User: My target is MazF, the toxin of a bacterial toxin-antitoxin system.

Target sequence: MKRGDVVIVSLSGDYGKMRPAVVVQHDQANPTHASIVVCPFSSCLIDAPLFRISVEPTATNGLETTSQIMVDKISAVRRDRLRQVVGRLDDAVMVQINRTLALWLGL

Starting minibinder, 86 residues: MLRIYLDRPKPSLALTADTETGEAMIRVGEQEVPMEEVDKVQIEDEEVKAFLAELKELVKQRDFEGIKQLFRRFAEEQNGDLFIFR

Modelled complex:
């Protein structure tokens, strides 16, 4: 599991709820750390570039329809809450995530 | 492989279907079964039961576009977040 992977996760205490998220944690920590930092996707599109990134379908990201990454909902999830990898984001989108995280966190 | 996730108030739903063989698994909350065994899952919500019965028929027919449309309609009715992967 690597930074930029699109994964299916349970983000709440409700173990039946699953949605896609992108891994944003540094690759050096991913093999051994008990939790993985992710940003979830939303299927509800809003105009909020300070904390939302629109992602259109590509051959490699696995999406069928445009969704948004919710950078403001960045969270650590337990490793056992990750189900499977369903795709991977392009480097250009990962650059946008890096920039948006810096903006959202005031860095 | 068609993967569909509907994030809604209990139960959440997930379908994994092999578009080449027609084999499919359905996850209802924490219970995951082959689609042909979905009738064995205890479901209290009558709307979910009706949805799963309709879905079972579409899977038998390998009507994958109909499956996507069924999920879109149900997601709208339930105000759920729908994600489709191919």
């Amino acid at each position: 599991m690597k930074r930029g992977d699109v994964v299916i996760v349970s983000l709440s205490g409700d173990y039946g709820k699953m949605r896609p998220a992108v891994v944003v944690q540094h690759d050096q920590a991913n093999p051994t750390h008990a939790s993985i930092v992710v940003c979830p996707f939303s299927s509800c599109l809003i105009d909020a570039p300070l904390f939302r990134i629109s992602v259109e379908p590509t051959a490699t990201n696995g999406l069928e329809t445009t969704s948004q990454i919710m950078v403001d909902k960045i969270s650590a999830v337990r490793r056992d809450r990750l189900r499977q990898v369903v795709g991977r984001l392009d480097d250009a989108v990962m650059v946008q995530i890096n920039r948006t995280l810096a903006l959202w966190l005031g860095l | 492989m068609l993967r569909i996730y509907l994030d809604r108030p209990k139960p959440s739903l997930a379908l994994t279907a092999d578009t080449e063989t027609g084999e499919a698994m359905i996850r209802v909350g924490e219970q995951e079964v082959p689609m042909e065994e979905v009738d064995k899952v205890q479901i209290e919500d009558e709307e979910v039961k009706a949805f799963l019965a309709e879905l079972k028929e579409l899977v038998k027919q390998r009507d994958f576009e109909g499956i996507k449309q069924l999920f879109r309609r149900f997601a709208e009715e339930q105000n759920g977040d729908l994600f489709i992967f191919r």

Where does the binder sit?

Model: It covers a patch of target strands and loops that includes Tyr15 to Pro20, Phe41 to Ser43, Gly62 to Glu64, and Arg83, Gln84 and Val86. Every structure and binding effect here is computed rather than measured. Each candidate is made from the best design so far, called the reference, and compared with it.

User: Does A14W improve or worsen binding?

Model: It is predicted to worsen it greatly. Ala14, on the binder's second strand, only grazes target Met18. With tryptophan there, no reliable binding pose emerges, perhaps because the large ring is hard to fit into these surroundings.

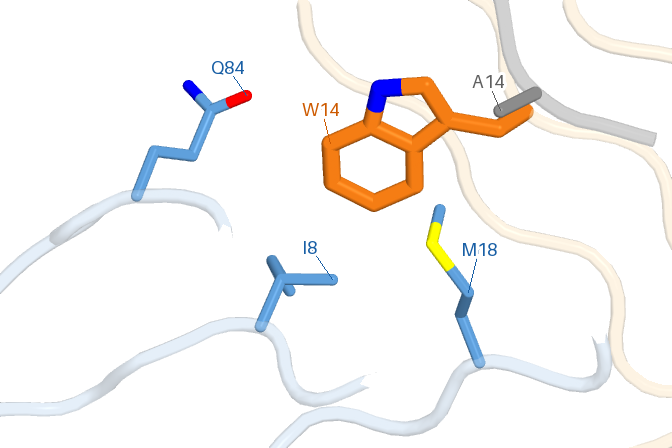
A14W near target Ile8, Met18 and Gln84, with the old side chain gray, the new one orange and target residues blue. The close-ups each come from a single predicted structure, whose polar contacts are dashed; some don't hold up in repeat predictions, and the text doesn't count them.

User: If the F83H candidate were built, would it beat the reference?

Model: Probably not; it is predicted to fall short. Phe83, on the binder's fifth strand, nestles against target Arg19, Pro20, Phe41, Ser42 and Ser43. Histidine leaves the pose uncertain, suggesting that a smaller, more polar ring suits this pocket poorly.

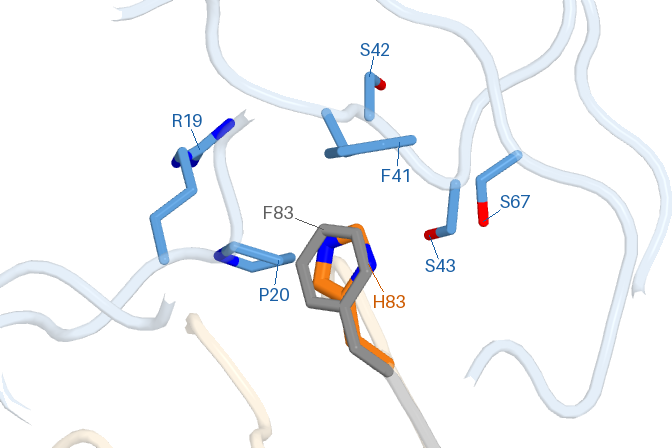
F83H among target Arg19, Pro20, Phe41, Ser42 and Ser43.

User: Imagine changing only I84L. How would affinity compare?

Model: Predicted affinity is lower. Either residue on the fifth strand rests against target Glu64 and shares a backbone hydrogen bond with it, but binder Arg72 loses its salt bridge to that glutamate. Isoleucine branches close to the backbone, which may suit a strand better.

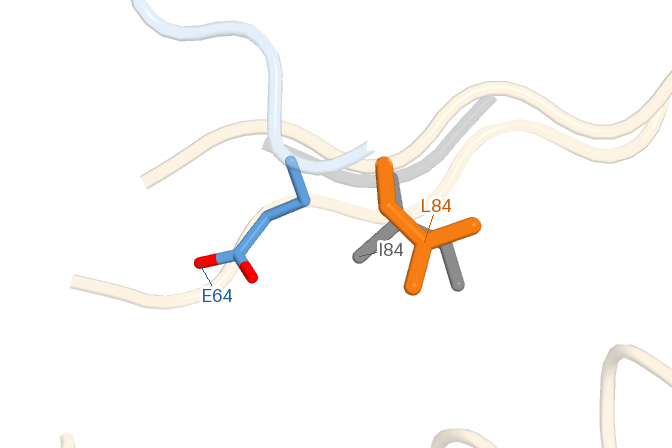
I84L beside target Glu64.

User: Does E30G help or hurt?

Model: Neither; the prediction is neutral, so the starting design remains the reference. Binder Glu30 leans on target Tyr15 from a loop, while glycine just brushes Tyr15 and Gly16. That side-chain contact seems to be worth little.

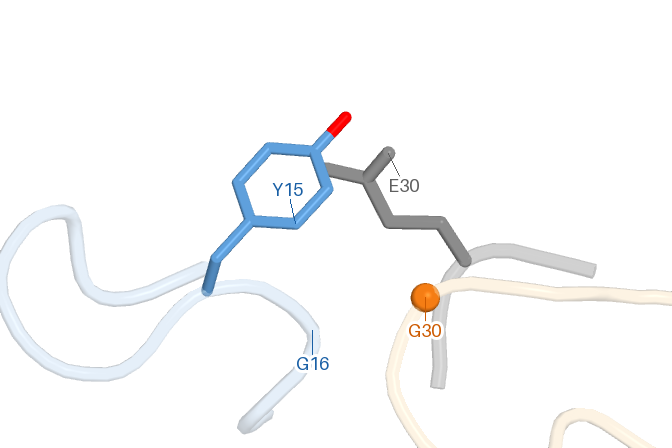
E30G beside target Tyr15 and Gly16.

User: Would D81E beat the reference?

Model: Most likely, yes; predicted binding improves, and it becomes the reference. On the fifth strand, Asp81 forms a salt bridge with target Arg19 and a hydrogen bond with Ser43. Glutamate keeps both and adds hydrogen bonds to target Ser42 and the Ser43 backbone, plausibly through its longer reach. Binder Lys10 also settles against target Tyr15.

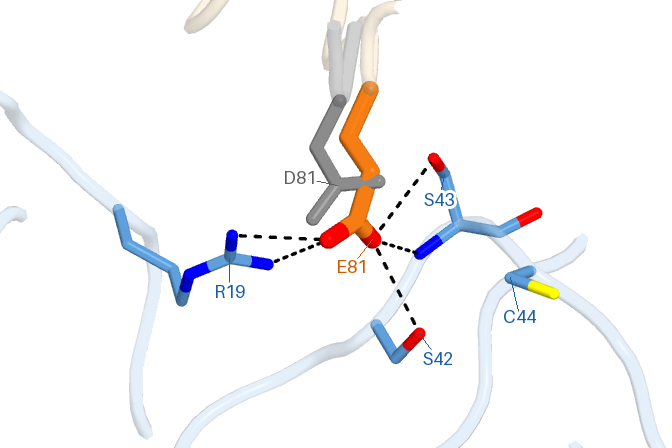
D81E with target Arg19, Ser42, Ser43 and Cys44.

User: How would affinity compare with I84L on this new reference?

Model: It is again predicted to be lower. The contacts with target Glu64 persist, but binder Arg3 comes away from target Gln84, and binder Lys10 from target Tyr15. Leucine may subtly shift how the binder sits.

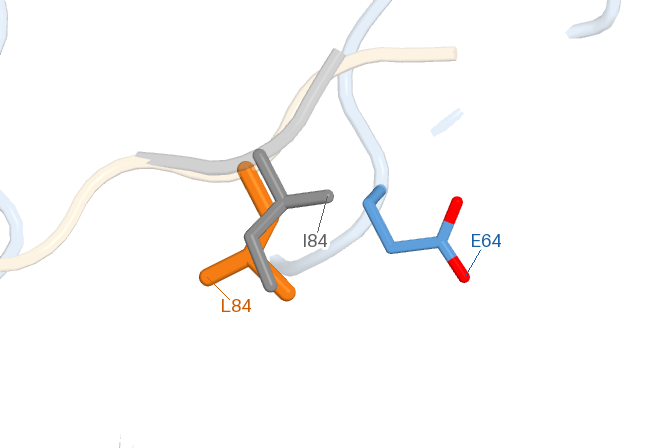
I84L next to target Glu64.

User: Can you tell me whether F85V improves or worsens binding?

Model: It improves predicted binding and is carried forward. Phe85, on the fifth strand, touches target Val6, Pro20, Gly62, Leu63 and Val86; of these, valine keeps only Val86. Binder Lys10 also leaves target Tyr15, and target Glu64 loses its packing with binder Lys68 and its salt bridge with binder Arg72. These losses don't explain the gain, though valine's preference for strands might.

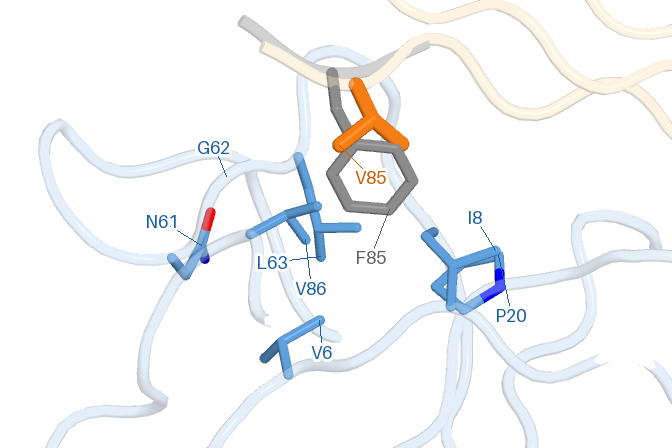
F85V among target Val6, Ile8, Pro20, Gly62, Leu63 and Val86.

User: Would a K68H candidate outdo the reference?

Model: Probably not; its modelled binding is weaker. Lys68, on the binder's second helix, forms a salt bridge with target Glu64. Histidine, mostly uncharged, offers a hydrogen bond instead. Losing the charge pair apparently outweighs new packing between binder Ser12 and target Lys17.

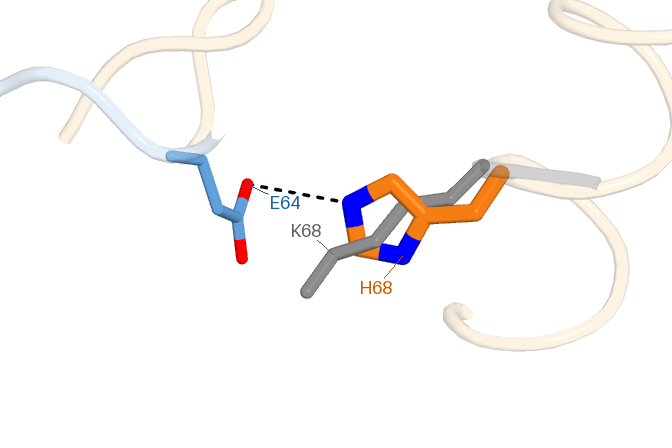
K68H beside target Glu64.

User: Suppose the only difference is R27S. What happens to affinity?

Model: It is predicted to be roughly unchanged, so the reference stays. Arg27, on the binder's third strand, lies near the similarly charged target Arg83. Serine removes that pairing and touches target Tyr15, without a clear net benefit.

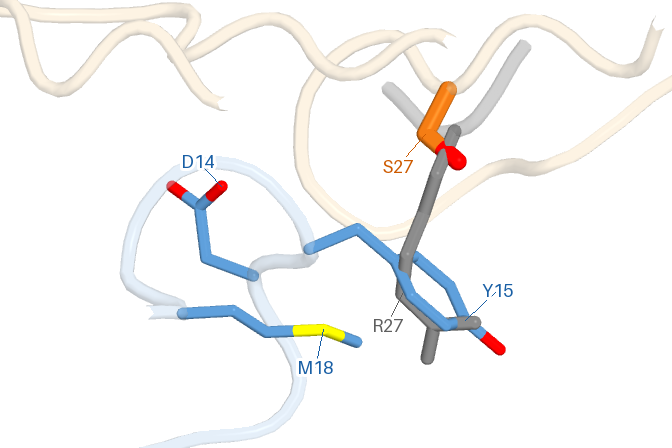
R27S near target Asp14, Tyr15 and Met18.

User: Does D18N/R27Q/G66K/V85F improve or worsen binding?

Model: It worsens it in the prediction. Binder positions 18, on the second strand, and 66, on the second helix, make no lasting target contact before or after. Gln27 drops the charge near target Arg83 and skims Met18. Phe85 regains its broad packing and binder Arg72 its salt bridge, but binder Leu82 loses its backbone hydrogen bond to target Ser43. This fits a preference for valine at 85, although no single mutation can be blamed.

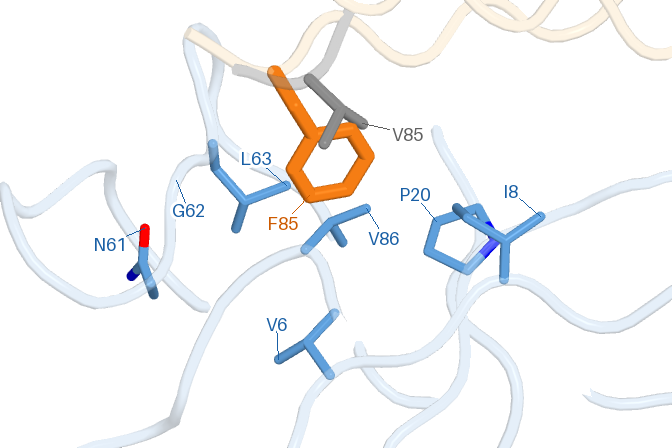
V85F among target Val6, Pro20, Gly62, Leu63 and Val86.

User: If F83L were built, would it bind better than the reference?

Model: Probably not; it is predicted to fall far short. Leucine still meets target Arg19, Pro20, Ser42 and Ser43 but misses Phe41, and binder Asp7 loses its salt bridge to Arg19. New packing by binder Glu30, Glu81 and Val85 doesn't compensate. The pocket appears to favor a flat, nonpolar ring that reaches Phe41.

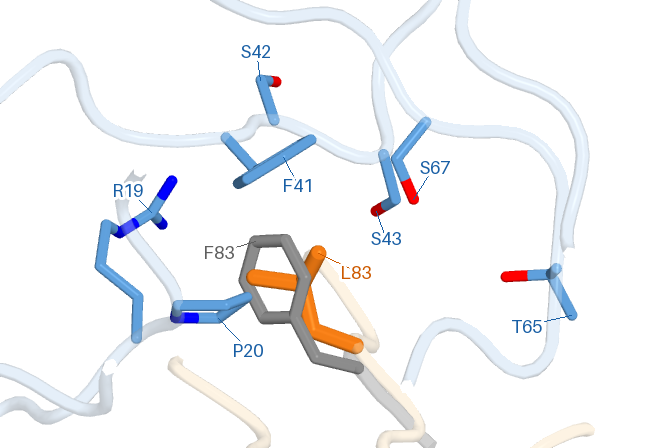
F83L among target Arg19, Pro20, Phe41, Ser42 and Ser43.

User: Picture Y5P/S12A/F83I/R86L. How would its affinity compare?

Model: It is computed to be far lower, with no dependable pose. In the reference, binder Tyr5 on the first strand lies against target Ile8 and Met18, and Phe83 fills its pocket. The binder's loop residues Ser12 and Arg86 hydrogen-bond to the target backbone, the former at Gly16 and the latter at Thr58, Gly62 and Leu63. Proline could disrupt the strand, while the other mutations remove a ring or polar side chains, so any could contribute.

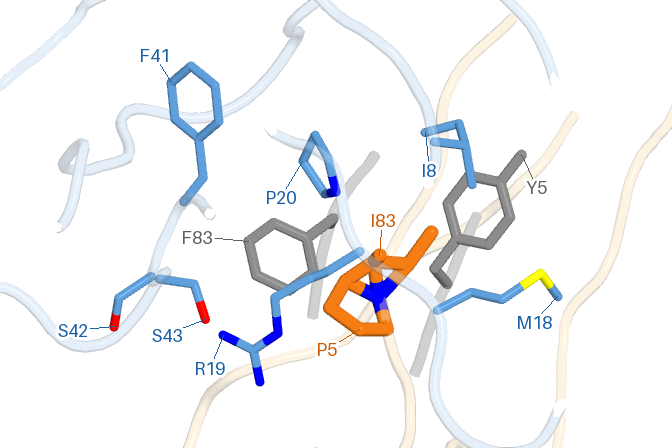
F83I and Y5P laid onto the earlier design's pose, near target Ile8, Met18, Arg19 and Phe41.

User: Does A14W/R27S/E30G/F71W help or hurt binding?

Model: It is predicted to help, and it becomes the reference. Where Ala14 grazed target Met18, Trp14 hydrogen-bonds to the target's Tyr15 backbone and rests on Gly16. Ser27 and Gly30 lightly touch that loop and remove like-charge pairings with target Arg83 and Asp14, respectively, though Glu30's contacts with Asp14 go too. Position 71, on the second helix, has no steady target contact with either ring. Binder Ser12 and Arg86 gain packing against target Lys17 and Gly62, respectively.

Alone on earlier references, A14W is strongly unfavorable, and R27S and E30G are neutral. The smaller side chains may make room for Trp14, but nothing isolates that effect or the role of F71W.

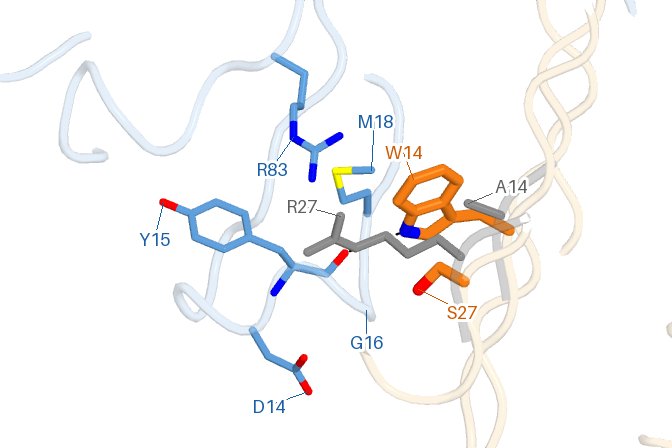
A14W and R27S near target Asp14, Tyr15, Gly16, Met18 and Arg83.

User: Would E81K beat this reference?

Model: Probably not; predicted binding is much weaker. Glu81's salt bridge with target Arg19 and hydrogen bonds with Ser42 and Ser43 vanish, leaving lysine scarcely touching Ser43. Arg19 likely repels the new positive charge. Binder Trp14 also loses its hydrogen bond to target Tyr15.

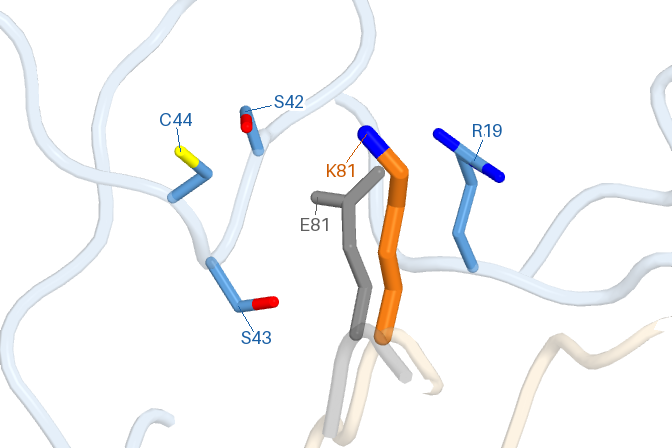
E81K with target Arg19, Ser42, Ser43 and Cys44.

User: With I84K as the only mutation, how would affinity compare?

Model: Expected affinity is far lower. Ile84 holds target Glu64 through packing and backbone pairing, whereas the lysine candidate has no trustworthy pose. Despite the acidic neighbor, shape and strand preference seem to matter more here than an opposite charge.

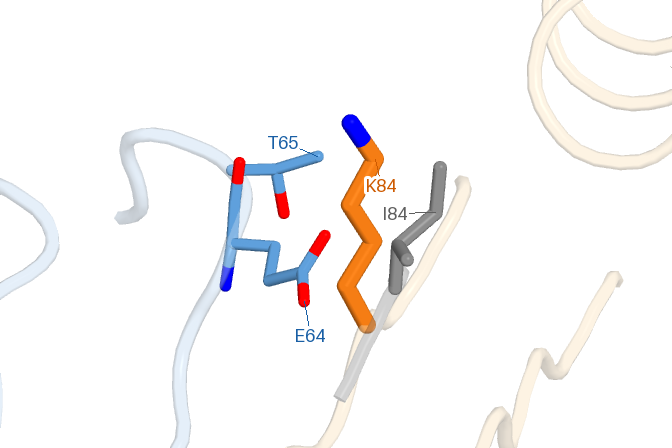
I84K laid onto the earlier design's pose, beside target Glu64 and Thr65.

User: Does R3M/D7W/E32D/F83L improve or worsen binding?

Model: It sharply worsens predicted binding and leaves the pose unresolved. In the reference, the binder's first strand places Arg3 against target Gln84 and Val86, and Asp7 in a salt bridge with target Arg19. Glu32, on its fourth strand, pairs with target Arg83. F83L is already costly alone on an earlier reference, so the other mutations can't be judged separately.

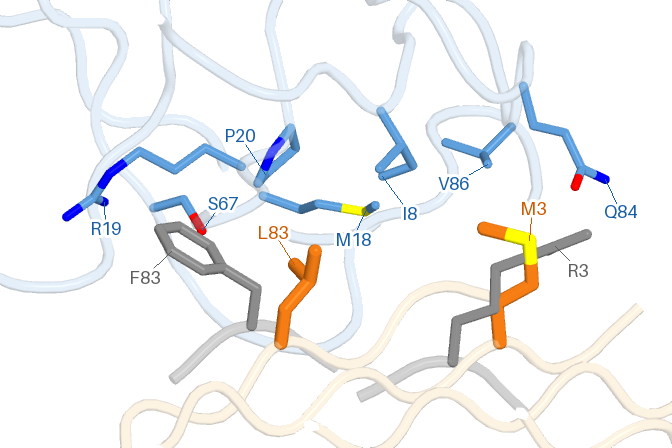
F83L and R3M near target Arg19, Pro20, Gln84 and Val86.

User: Assuming K68Y were built, would it surpass the reference?

Model: Probably not; it is modelled to bind less well. Tyrosine gives up the salt bridge to target Glu64 and finds no stable replacement, which again suggests that the charge matters. Binder Ser12 gains hydrogen bonds to the target backbone at Lys17 and Met18, but binder Trp14 loses its hold on target Tyr15 and Gly16.

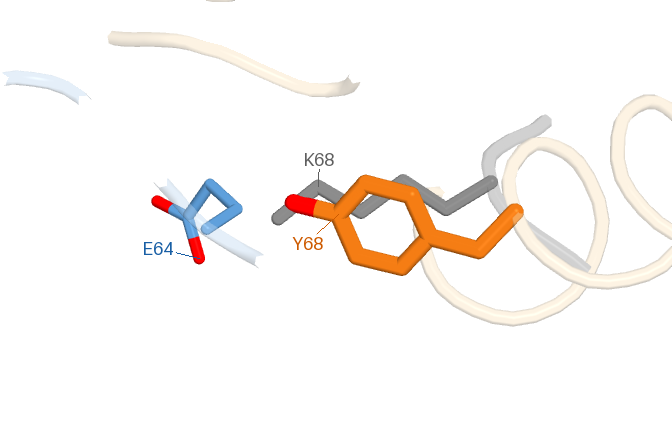
K68Y beside target Glu64.

User: Imagine S27F/K68Q/F83Y/I84S. Where would its affinity stand?

Model: Far below the reference in the prediction, with no convincing pose. These mutations add bulk near target Tyr15 and Gly16, remove both a charge and a branched side chain facing target Glu64, and add a hydroxyl to the binder's pocket-filling ring. Their individual effects can't be separated.

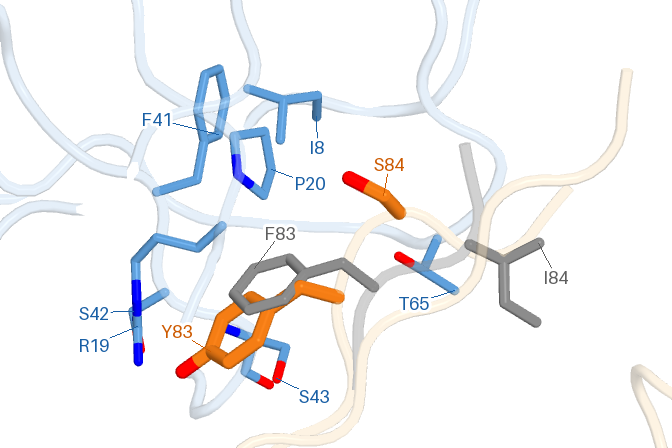
F83Y and I84S laid onto the earlier design's pose, near target Arg19, Pro20, Phe41 and Thr65.

User: Is G30N better or worse for binding?

Model: It is predicted to be worse. Gly30 brushes target Tyr15 and Gly16, while asparagine brushes only Tyr15. Binder Trp14 loses its contacts with both, and binder Ser12 comes off target Lys17. With Trp14 present, glycine may provide room or flexibility that the ring needs.

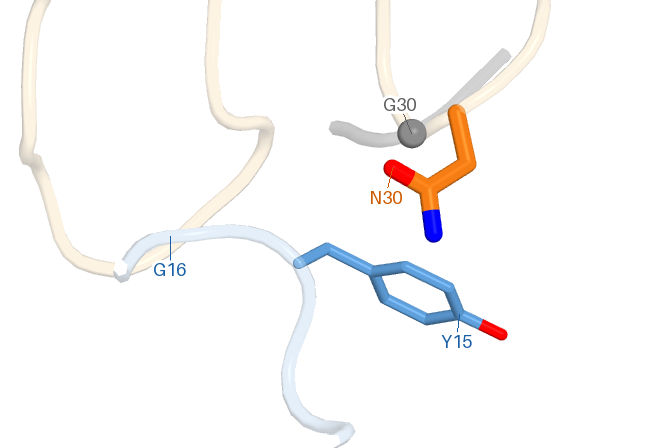
G30N beside target Tyr15 and Gly16.

User: Which design is best overall?

Model: The one carrying A14W/R27S/E30G/F71W/D81E/F85V. It is predicted to bind far better than the start, and its interface is modelled with confidence.

Its sequence: MLRIYLDRPKPSLWLTADTETGEAMISVGGQEVPMEEVDKVQIEDEEVKAFLAELKELVKQRDFEGIKQLWRRFAEEQNGELFIVR

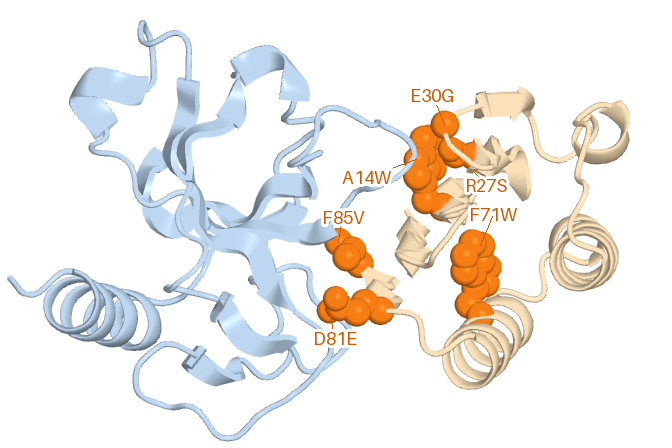
The whole final complex, with the target pale blue, the binder pale orange and side chains that differ from the start as orange spheres.

User: What does this target want from a binder?

Model: The predictions favor an interface built around the binder's last strand and terminal residue, with the backbones of Leu82, Ile84 and Arg86 bonded to target Ser43, Glu64 and Gly62. Along that strand, they favor glutamate at 81 to reach target Arg19, Ser42 and Ser43, phenylalanine at 83 to reach target Phe41, and the beta-branched isoleucine and valine at 84 and 85.

Around it, they favor a positive Lys68 facing target Glu64, and Trp14 against target Tyr15 and Gly16 when accompanied by Ser27, Gly30 and Trp71. Binder Arg3 and Tyr5 add packing, and Asp7 and Glu32 add salt bridges, though none is tested alone.

They disfavor a positive charge at 81, histidine or leucine at 83, leucine or lysine at 84, losing the charge at 68, and asparagine at 30 alongside Trp14. They also show that more contacts need not mean better predicted binding, and that a mutation that fails alone can belong to a favorable combination.